Designing a nanobody against UPF0235 protein A2Y07_10815

The target is UPF0235 protein A2Y07_10815, from Planctomycetota.

Target sequence: MGDAVEQAGSDVIINLKIVPGSSKTAISGLLDGRLKIKIAAPPEKGKANECLIDFLAGRLGVKKNDLSVISGQTSPVKQVRACCVTVEKVRQKLGL

Starting nanobody, numbered sequentially along the chain: QVQLVETGGGLVQAGGSLRLSCAASGNISRFASMGWYRQAPGKQRELVAAISDTGRTGYADSVQGRFTISRDNAKNAVYLQMNSLTPEDTAVYFCNARDPSGRRSPGEGLYWGQGTQVTVSS

Predicted starting complex, target first:
Amino acid sequence: MGDAVEQAGSDVIINLKIVPGSSKTAISGLLDGRLKIKIAAPPEKGKANECLIDFLAGRLGVKKNDLSVISGQTSPVKQVRACCVTVEKVRQKLGL
Amino acid sequence: QVQLVETGGGLVQAGGSLRLSCAASGNISRFASMGWYRQAPGKQRELVAAISDTGRTGYADSVQGRFTISRDNAKNAVYLQMNSLTPEDTAVYFCNARDPSGRRSPGEGLYWGQGTQVTVSS
């Protein structure tokens, strides 16, 4: 299917599948062309999204404000936009 | 109607410098991100440099340390200073920008210039 990360202009789109409620936040491979991430947060009221953004910011070496959830705010299938990075850098940082 | 217009391309000798400029025409006050792509003959278009509305930059490894991106938010303009040029930098360079209101899909709200040729002779 599609690549889990793709360059869109000056930004990278990260296609994700989220498993909330895990004991530890970690990348857990690919699922259906999406990067699967286990999230150590309950699935309520944006807690998983906050945890996801914190995790990705740390892994990519960018600020939280450089990341936004652009699709799937309340869904385990999400897209995150990372501002002003190359797709090559994102693949490297995410082990892809 | 927003159009991005690149200037500053041309022929330059290896080791030389060139400065590209790109400005938006039309009534738009800001872009969320702006950047420069290039496409060499027979190659895929690649992002070279990008800059956010707060000034944070990102570069392709191939140009890190030689190219500097900057922007003027008041003019919705973006610039690329290219130093220590080599024939490998020969390409058509494209300005791009993202409108912050493009909320529906990853590709929406992207604007592109028509490109400017940069040729670096040995």
């Amino acid at each position: 299917m599609g690549d889990a990360v793709e360059q869109a202009g000056s930004d990278v789109i990260i296609n994700l599948k989220i498993v909330p409620g895990s004991s530890k936040t970690a990348i857990s491979g690919l699922l259906d062309g999406r990067l699967k991430i286990k999230i150590a947060a309950p699935p309520e009221k944006g807690k998983a999204n906050e945890c996801l953004i914190d995790f990705l910011a740390g892994r990519l070496g960018v600020k939280k404000n450089d990341l936004s959830v652009i699709s799937g705010q309340t869904s385990p299938v999400k897209q995150v936009r990372a501002c002003c990075v190359t797709v090559e850098k994102v693949r490297q940082k995410l082990g892809l | 109607q927003v159009q991005l217009v690149e200037t500053g391309g041309g022929l330059v000798q290896a080791g030389g410098s060139l400065r590209l400029s790109c400005a938006a025409s039309g009534n738009i006050s800001r872009f969320a991100s702006m950047g420069w792509y290039r496409q060499a003959p027979g190659k895929q278009r690649e992002l070279v440099a990008a800059i956010s509305d707060t000034g944070r930059t990102g570069y392709a490894d191939s140009v890190q340390g030689r190219f500097t991106i900057s922007r003027d938010n008041a003019k919705n303009a973006v610039y690329l200073q290219m130093n220590s040029l080599t024939p490998e930098d020969t390409a058509v360079y494209f300005c791009n920008a993202r409108d912050p209101s493009g909320r529906r899909s990853p590709g929406e709200g992207l604007y592109w210039g028509q490109g400017t040729q940069v040729t670096v002779s040995s």

All structures and binding effects here are model predictions, so experiments might show something different.

1. With A50M, in the binder's CDR2, predicted binding goes down sharply from the starting sequence, our first baseline. Ala50 rests against the target's Ser10 and Cys84. The methionine variant cannot be placed reliably, so its contacts are unknown, but a long side chain probably overfills a space suited to a methyl group.

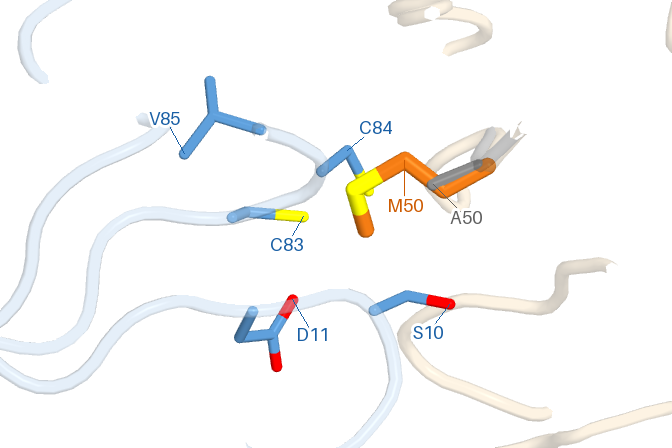
A50M laid onto the baseline pose near target Ser10, Asp11 and Cys83 to Val85, with the old side chain gray, the new one orange and target residues blue. Dashes in these pictures mark polar contacts in a single prediction; the text goes by what most predictions agree on, which may be fewer bonds.

2. Judged against the baseline, R98H in CDR3 confers greatly diminished predicted binding. The binder's Arg98 forms a salt bridge with target Asp11 and lies against target Arg81, despite their like charges. No dependable pose emerges with histidine. Being shorter and mostly neutral, it is presumably a poor partner for Asp11.

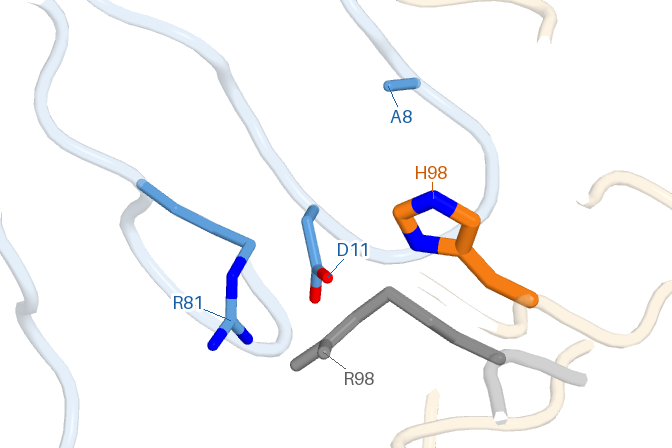
R98H with target Ala8, Asp11 and Arg81.

3. Here R98Y is examined. Predicted binding is severely weakened by it, and the pose is again uncertain. A tyrosine ring can in principle stack on an arginine such as the target's Arg81, but it cannot replace the salt bridge to Asp11. Size alone does not seem to be enough at this position.

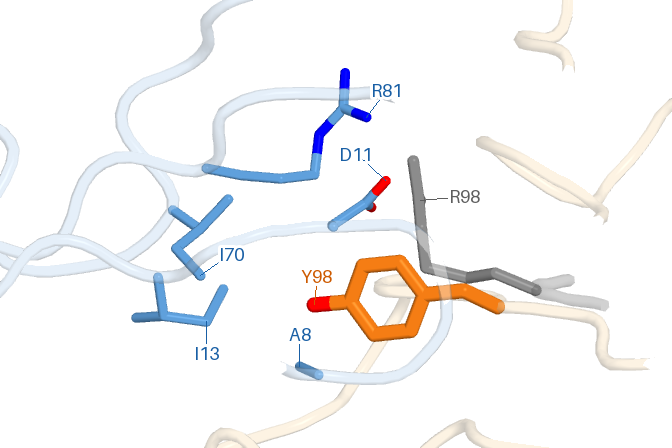
R98Y with target Ala8, Asp11, Ile13, Ile70 and Arg81.

4. If the binder is given R56L, it is expected to bind the target far worse. Arg56, in CDR2, lies against the target's helical Asp66, pairs with its charge and hydrogen-bonds to the backbone of target Cys83. Leucine yields no trustworthy pose. A plausible reading is that a purely hydrocarbon side chain is unwelcome beside an acidic group.

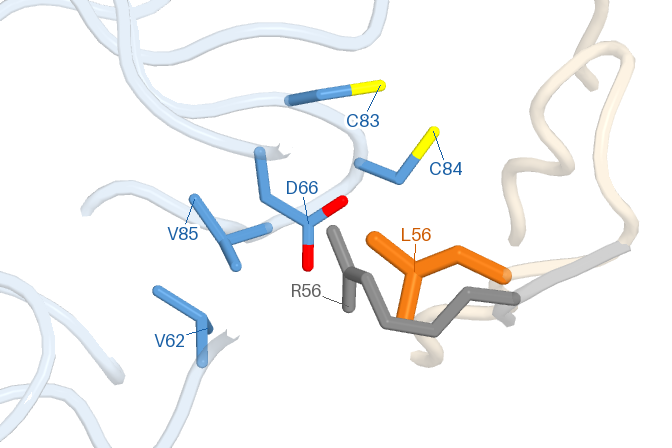
R56L with target Val62, Asp66 and Cys83 to Val85.

5. With S33P, in CDR1, modelled binding falls steeply. The binder's Ser33 hydrogen-bonds to target Asp11, and the backbone of the next two residues bonds to target Ser10. The variant has no well-defined placement. Proline removes the hydroxyl, but it also restricts the backbone and lacks an amide hydrogen, so this design alone cannot tell us which change matters.

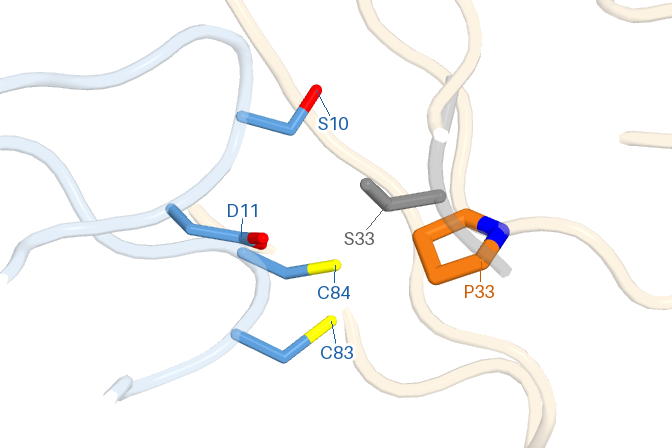
S33P with target Ser10, Asp11, Cys83 and Cys84.

6. Relative to the baseline, S33A confers improved predicted binding. Ala33 gives up the hydrogen bond to Asp11 and only grazes the target's Ser10, Asp11, Cys83 and Cys84. The binder also loses the backbone bonds from Met34 and Gly35 to target Ser10, and the contact of Trp112 with target Gly9. These losses do not explain the gain. They do show that the hydroxyl is dispensable, suggesting that proline's problem is its ring. S33A joins the baseline.

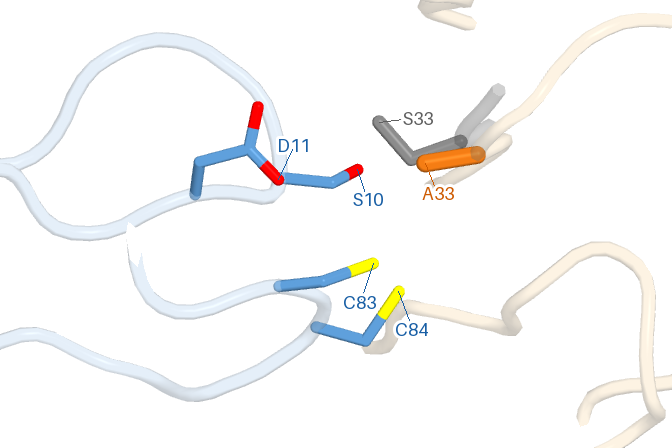
S33A with target Ser10, Asp11, Cys83 and Cys84.

7. Next comes A50G, and modelled binding is diminished by it. Without the methyl group, the snug fit against target Ser10 and Cys84 becomes a faint touch. The binder's Met34 regains its backbone bond to Ser10 and Arg56 gains one to the backbone of Cys84, while Arg98 no longer presses against Asp11. With methionine apparently too large and glycine too small, alanine seems to match the space, and it stays.

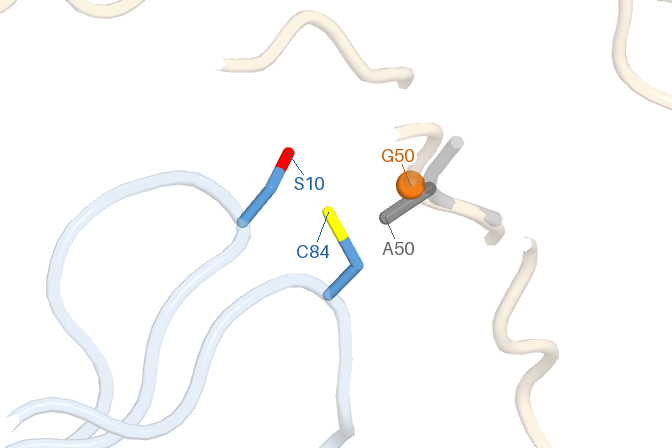
A50G with target Ser10 and Cys84.

8. A binder given A50N+S52K+R103V is expected to bind far worse. In the baseline, Ser52 of CDR2 brushes target Cys83 and Cys84, and Arg103 of CDR3 brushes target Ile70 and Arg81. The variant's position on the target is unresolved. Crowding by Asn50 would agree with design 1, but the three substitutions arrive together and none can be singled out.

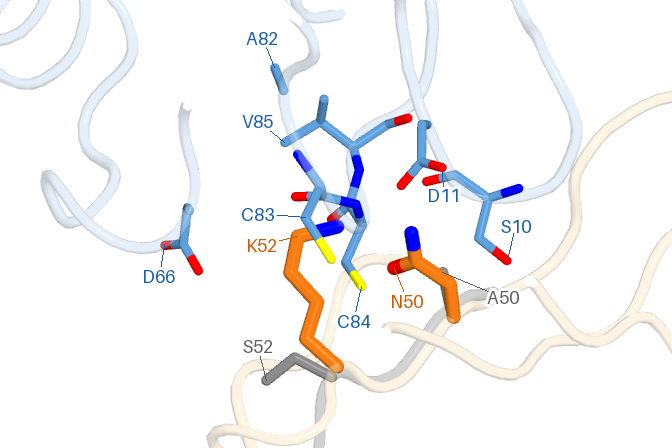
A50N+S52K laid onto the baseline pose, with target Ser10, Asp11, Asp66 and Ala82 to Val85.

9. What happens with R98K is that predicted binding drops a long way. Lysine keeps the salt bridge to target Asp11 and stays near Arg81, but loses arginine's close fit against both. Elsewhere, the binder's Leu47 parts from target Gln7 and Thr86, and Ala50 from Ser10. New contacts, from binder Tyr37 to the Ser10 backbone and from Arg56 to Val62 and the Cys84 backbone, do not compensate. We infer that the site needs arginine's broad, flat guanidinium group as well as its charge.

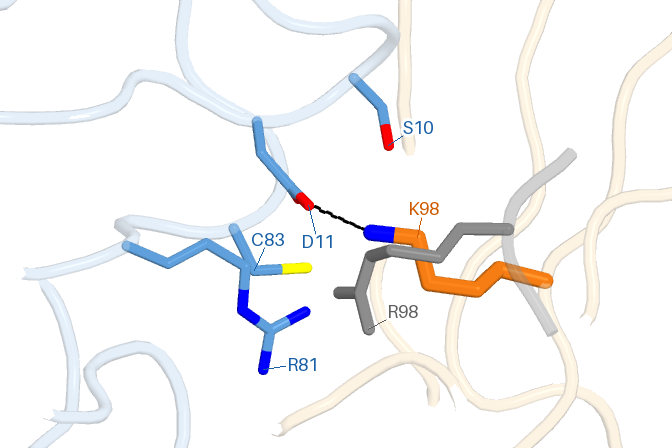
R98K with target Ser10, Asp11, Arg81 and Cys83.

10. Set against the baseline, Y59L+N96K+R98Y confers much poorer predicted binding, with no credible pose. The binder's Tyr59, in CDR2, only skims target Thr86, whereas Asn96, in CDR3, sits against Gly9 and hydrogen-bonds to Ser10. R98Y is already very damaging alone in design 3, so we learn little about the other two substitutions.

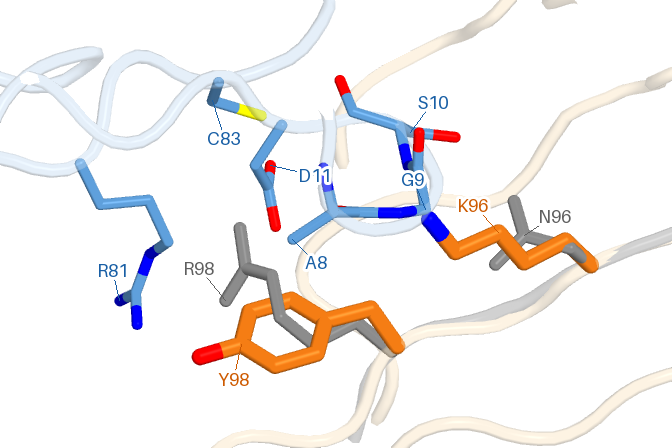
N96K+R98Y laid onto the baseline pose, with target Ala8 to Asp11, Arg81 and Cys83.

11. Here we examine L110I, in CDR3. Computed binding is enhanced by it. Leu110 lies against target Gly9, while isoleucine makes lighter contact spread over Ala8 and Gly9. Both are hydrophobic and equal in size, but isoleucine branches nearer the backbone, which may suit this small-residue surface or steady the binder's loop. The contacts alone do not settle the cause. L110I is carried forward.

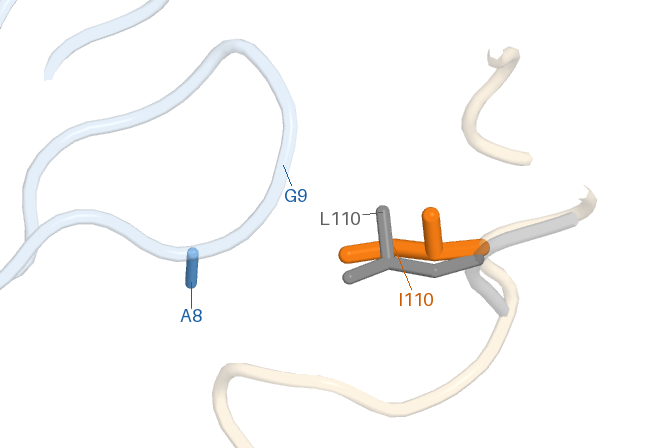
L110I with target Ala8 and Gly9.

12. If the binder receives R56K+T57I+N96T, it is predicted to bind better. Lys56 still lies against target Asp66, but lacks arginine's salt bridge, its contact with Val62 and its bonds to the backbone of Cys83 and Cys84. Ile57 in CDR2, like the threonine before it, just grazes Cys84. Thr96 loses the hydrogen bond to target Ser10 and has no persistent partner. The contacts offer no explanation for the gain, and no single substitution can claim it. Unlike the leucine of design 4, lysine keeps a positive charge near Asp66, which may be why it is tolerated. All three enter the baseline.

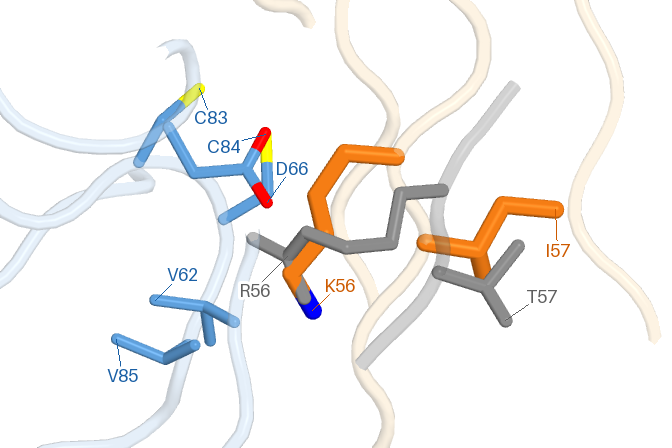
R56K+T57I with target Val62, Asp66 and Cys83 to Val85.

13. With G102T, predicted binding stays roughly where it is. Neither glycine nor threonine at this CDR3 position makes lasting contact with the target. The loop apparently accepts a branched side chain here without profiting from it, and the baseline keeps Gly102.

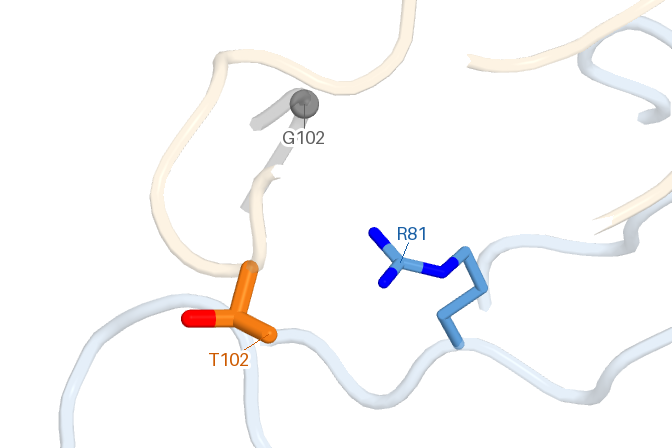
G102T with target Arg81, the old binder laid onto the new pose.

14. Compared with the baseline, S52R+K56R+G102D confers weaker predicted binding. The binder's Arg52 forms a salt bridge with target Asp66, bonds to the backbone of Asn65 and rests on Cys83. The restored Arg56 also pairs with Asp66 and recovers its contacts with Val62, Cys83 and Cys84, while Asp102 lightly meets target Ile70 and Arg81. Two arginines sharing one aspartate may repel each other or be costly to strip of water, though the cause is not isolated. A richer set of contacts need not mean a better design, and the baseline stands.

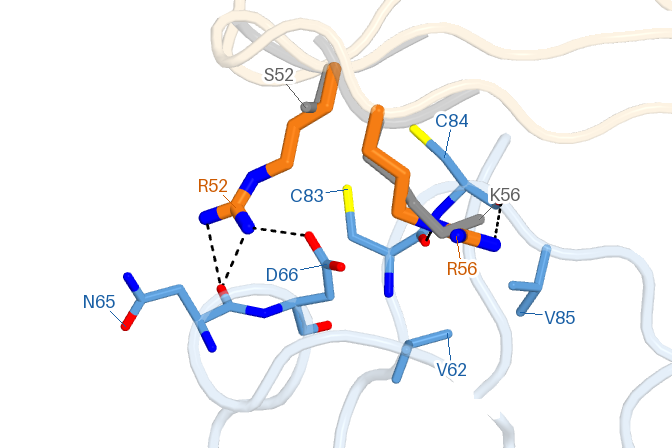
S52R+K56R with target Val62, Asn65, Asp66 and Cys83 to Val85.

15. We now examine I51V+S52F+R98I. Predicted binding is heavily reduced, and the variant cannot be positioned with any certainty. The binder's Ile51 and Ser52 have only glancing contacts around target Cys84, whereas Arg98 supplies the salt bridge to Asp11. Given designs 2, 3 and 9, losing that arginine is the likeliest cause, although the bulky Phe52 could contribute.

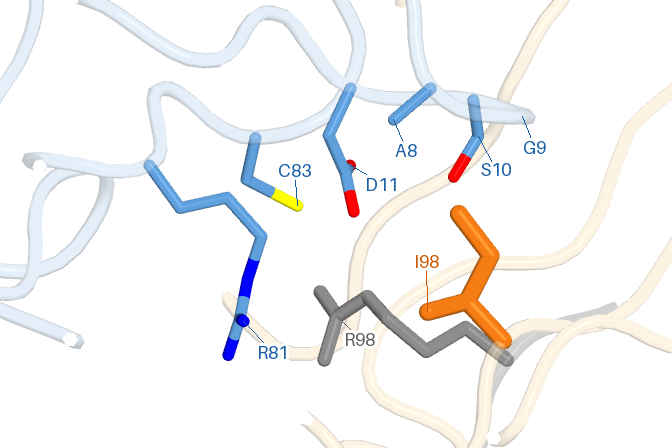
R98I laid onto the baseline pose, with target Ala8 to Asp11, Arg81 and Cys83.

16. Given G102L, the binder is expected to bind much as before. Leucine reaches just far enough to brush target Ser68 and Arg81, where glycine has no regular contact. It probably buries too little surface to matter. As in design 13, the position looks permissive, and the substitution is not kept.

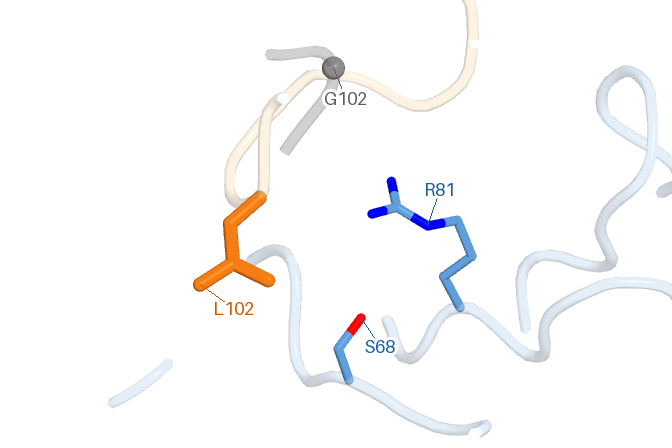
G102L with target Ser68 and Arg81, the old binder laid onto the new pose.

17. With R103G, modelled binding is about unchanged. Arg103 only skims target Ile70 and Arg81, and glycine skims Ile13 and Ile70. The binder's neighboring Arg104 comes to lie against Ile70 and bond to its backbone, while Pro106 loses its hold on Ile13. This part of CDR3 seems to trade one set of contacts for another of similar value, so the baseline is retained.

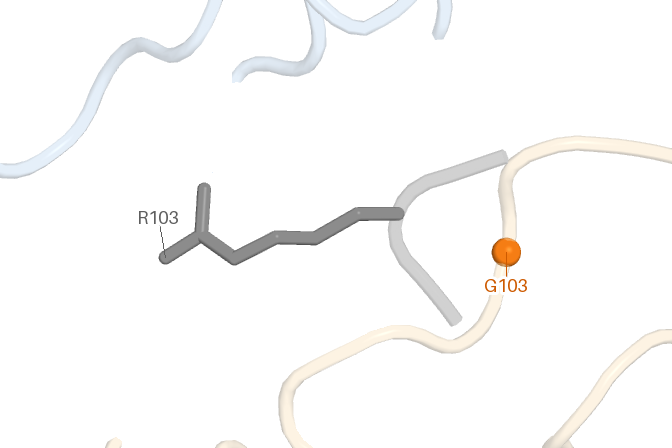
R103G, with the old binder laid onto the new pose and no target residue near enough to draw.

The best design overall is design 12, which carries S33A+R56K+T57I+N96T+L110I. It is predicted to bind far better than the starting nanobody, and its interface is modelled with confidence.

Final sequence: QVQLVETGGGLVQAGGSLRLSCAASGNISRFAAMGWYRQAPGKQRELVAAISDTGKIGYADSVQGRFTISRDNAKNAVYLQMNSLTPEDTAVYFCTARDPSGRRSPGEGIYWGQGTQVTVSS

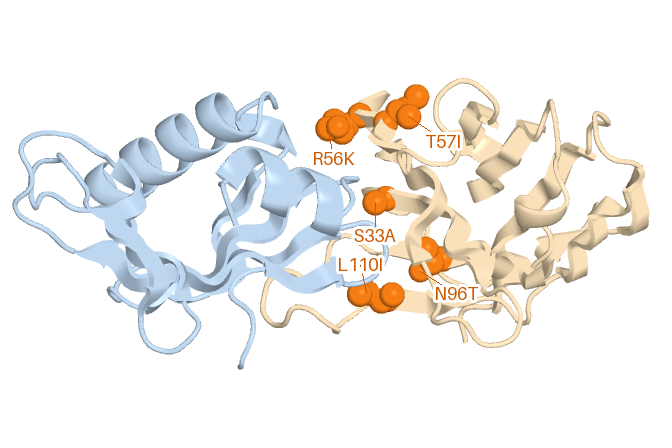
The final complex, with the target pale blue, the binder pale orange and the side chains that differ from the start as orange spheres.

The predictions favor a binder that covers the target's stretch from Gln7 to Asp11 with aromatic and aliphatic side chains. In the final design, the binder's Tyr37, Ile110 and Trp112 gather around target Gly9, with Tyr37 also bonding to its backbone and Ile110 reaching Ala8. Binder Leu47 covers target Gln7, Ser10 and Thr86, and Pro106 rests on target Ile13. At the edge, binder Asp61 forms a salt bridge with target Lys89. Of these binder positions only 110 is varied, and isoleucine is preferred there to leucine.

The clearest predicted requirements are arginine at binder position 98, facing target Asp11 and Arg81, and alanine at 50, against target Ser10 and Cys84. Alanine is also favored at 33. Position 56 appears to want a positive side chain near target Asp66, with lysine serving well alongside Ile57 and Thr96. Positions 102 and 103 are indifferent to the single substitutions tried.

The predictions argue against replacing Arg98, even with lysine, against enlarging or removing the methyl group at 50, and against proline at 33 or leucine at 56. Every design with a large residue at 52 also fares worse, though always in combination with other substitutions. Extra hydrogen bonds and salt bridges are, by themselves, a poor guide to predicted binding on this target.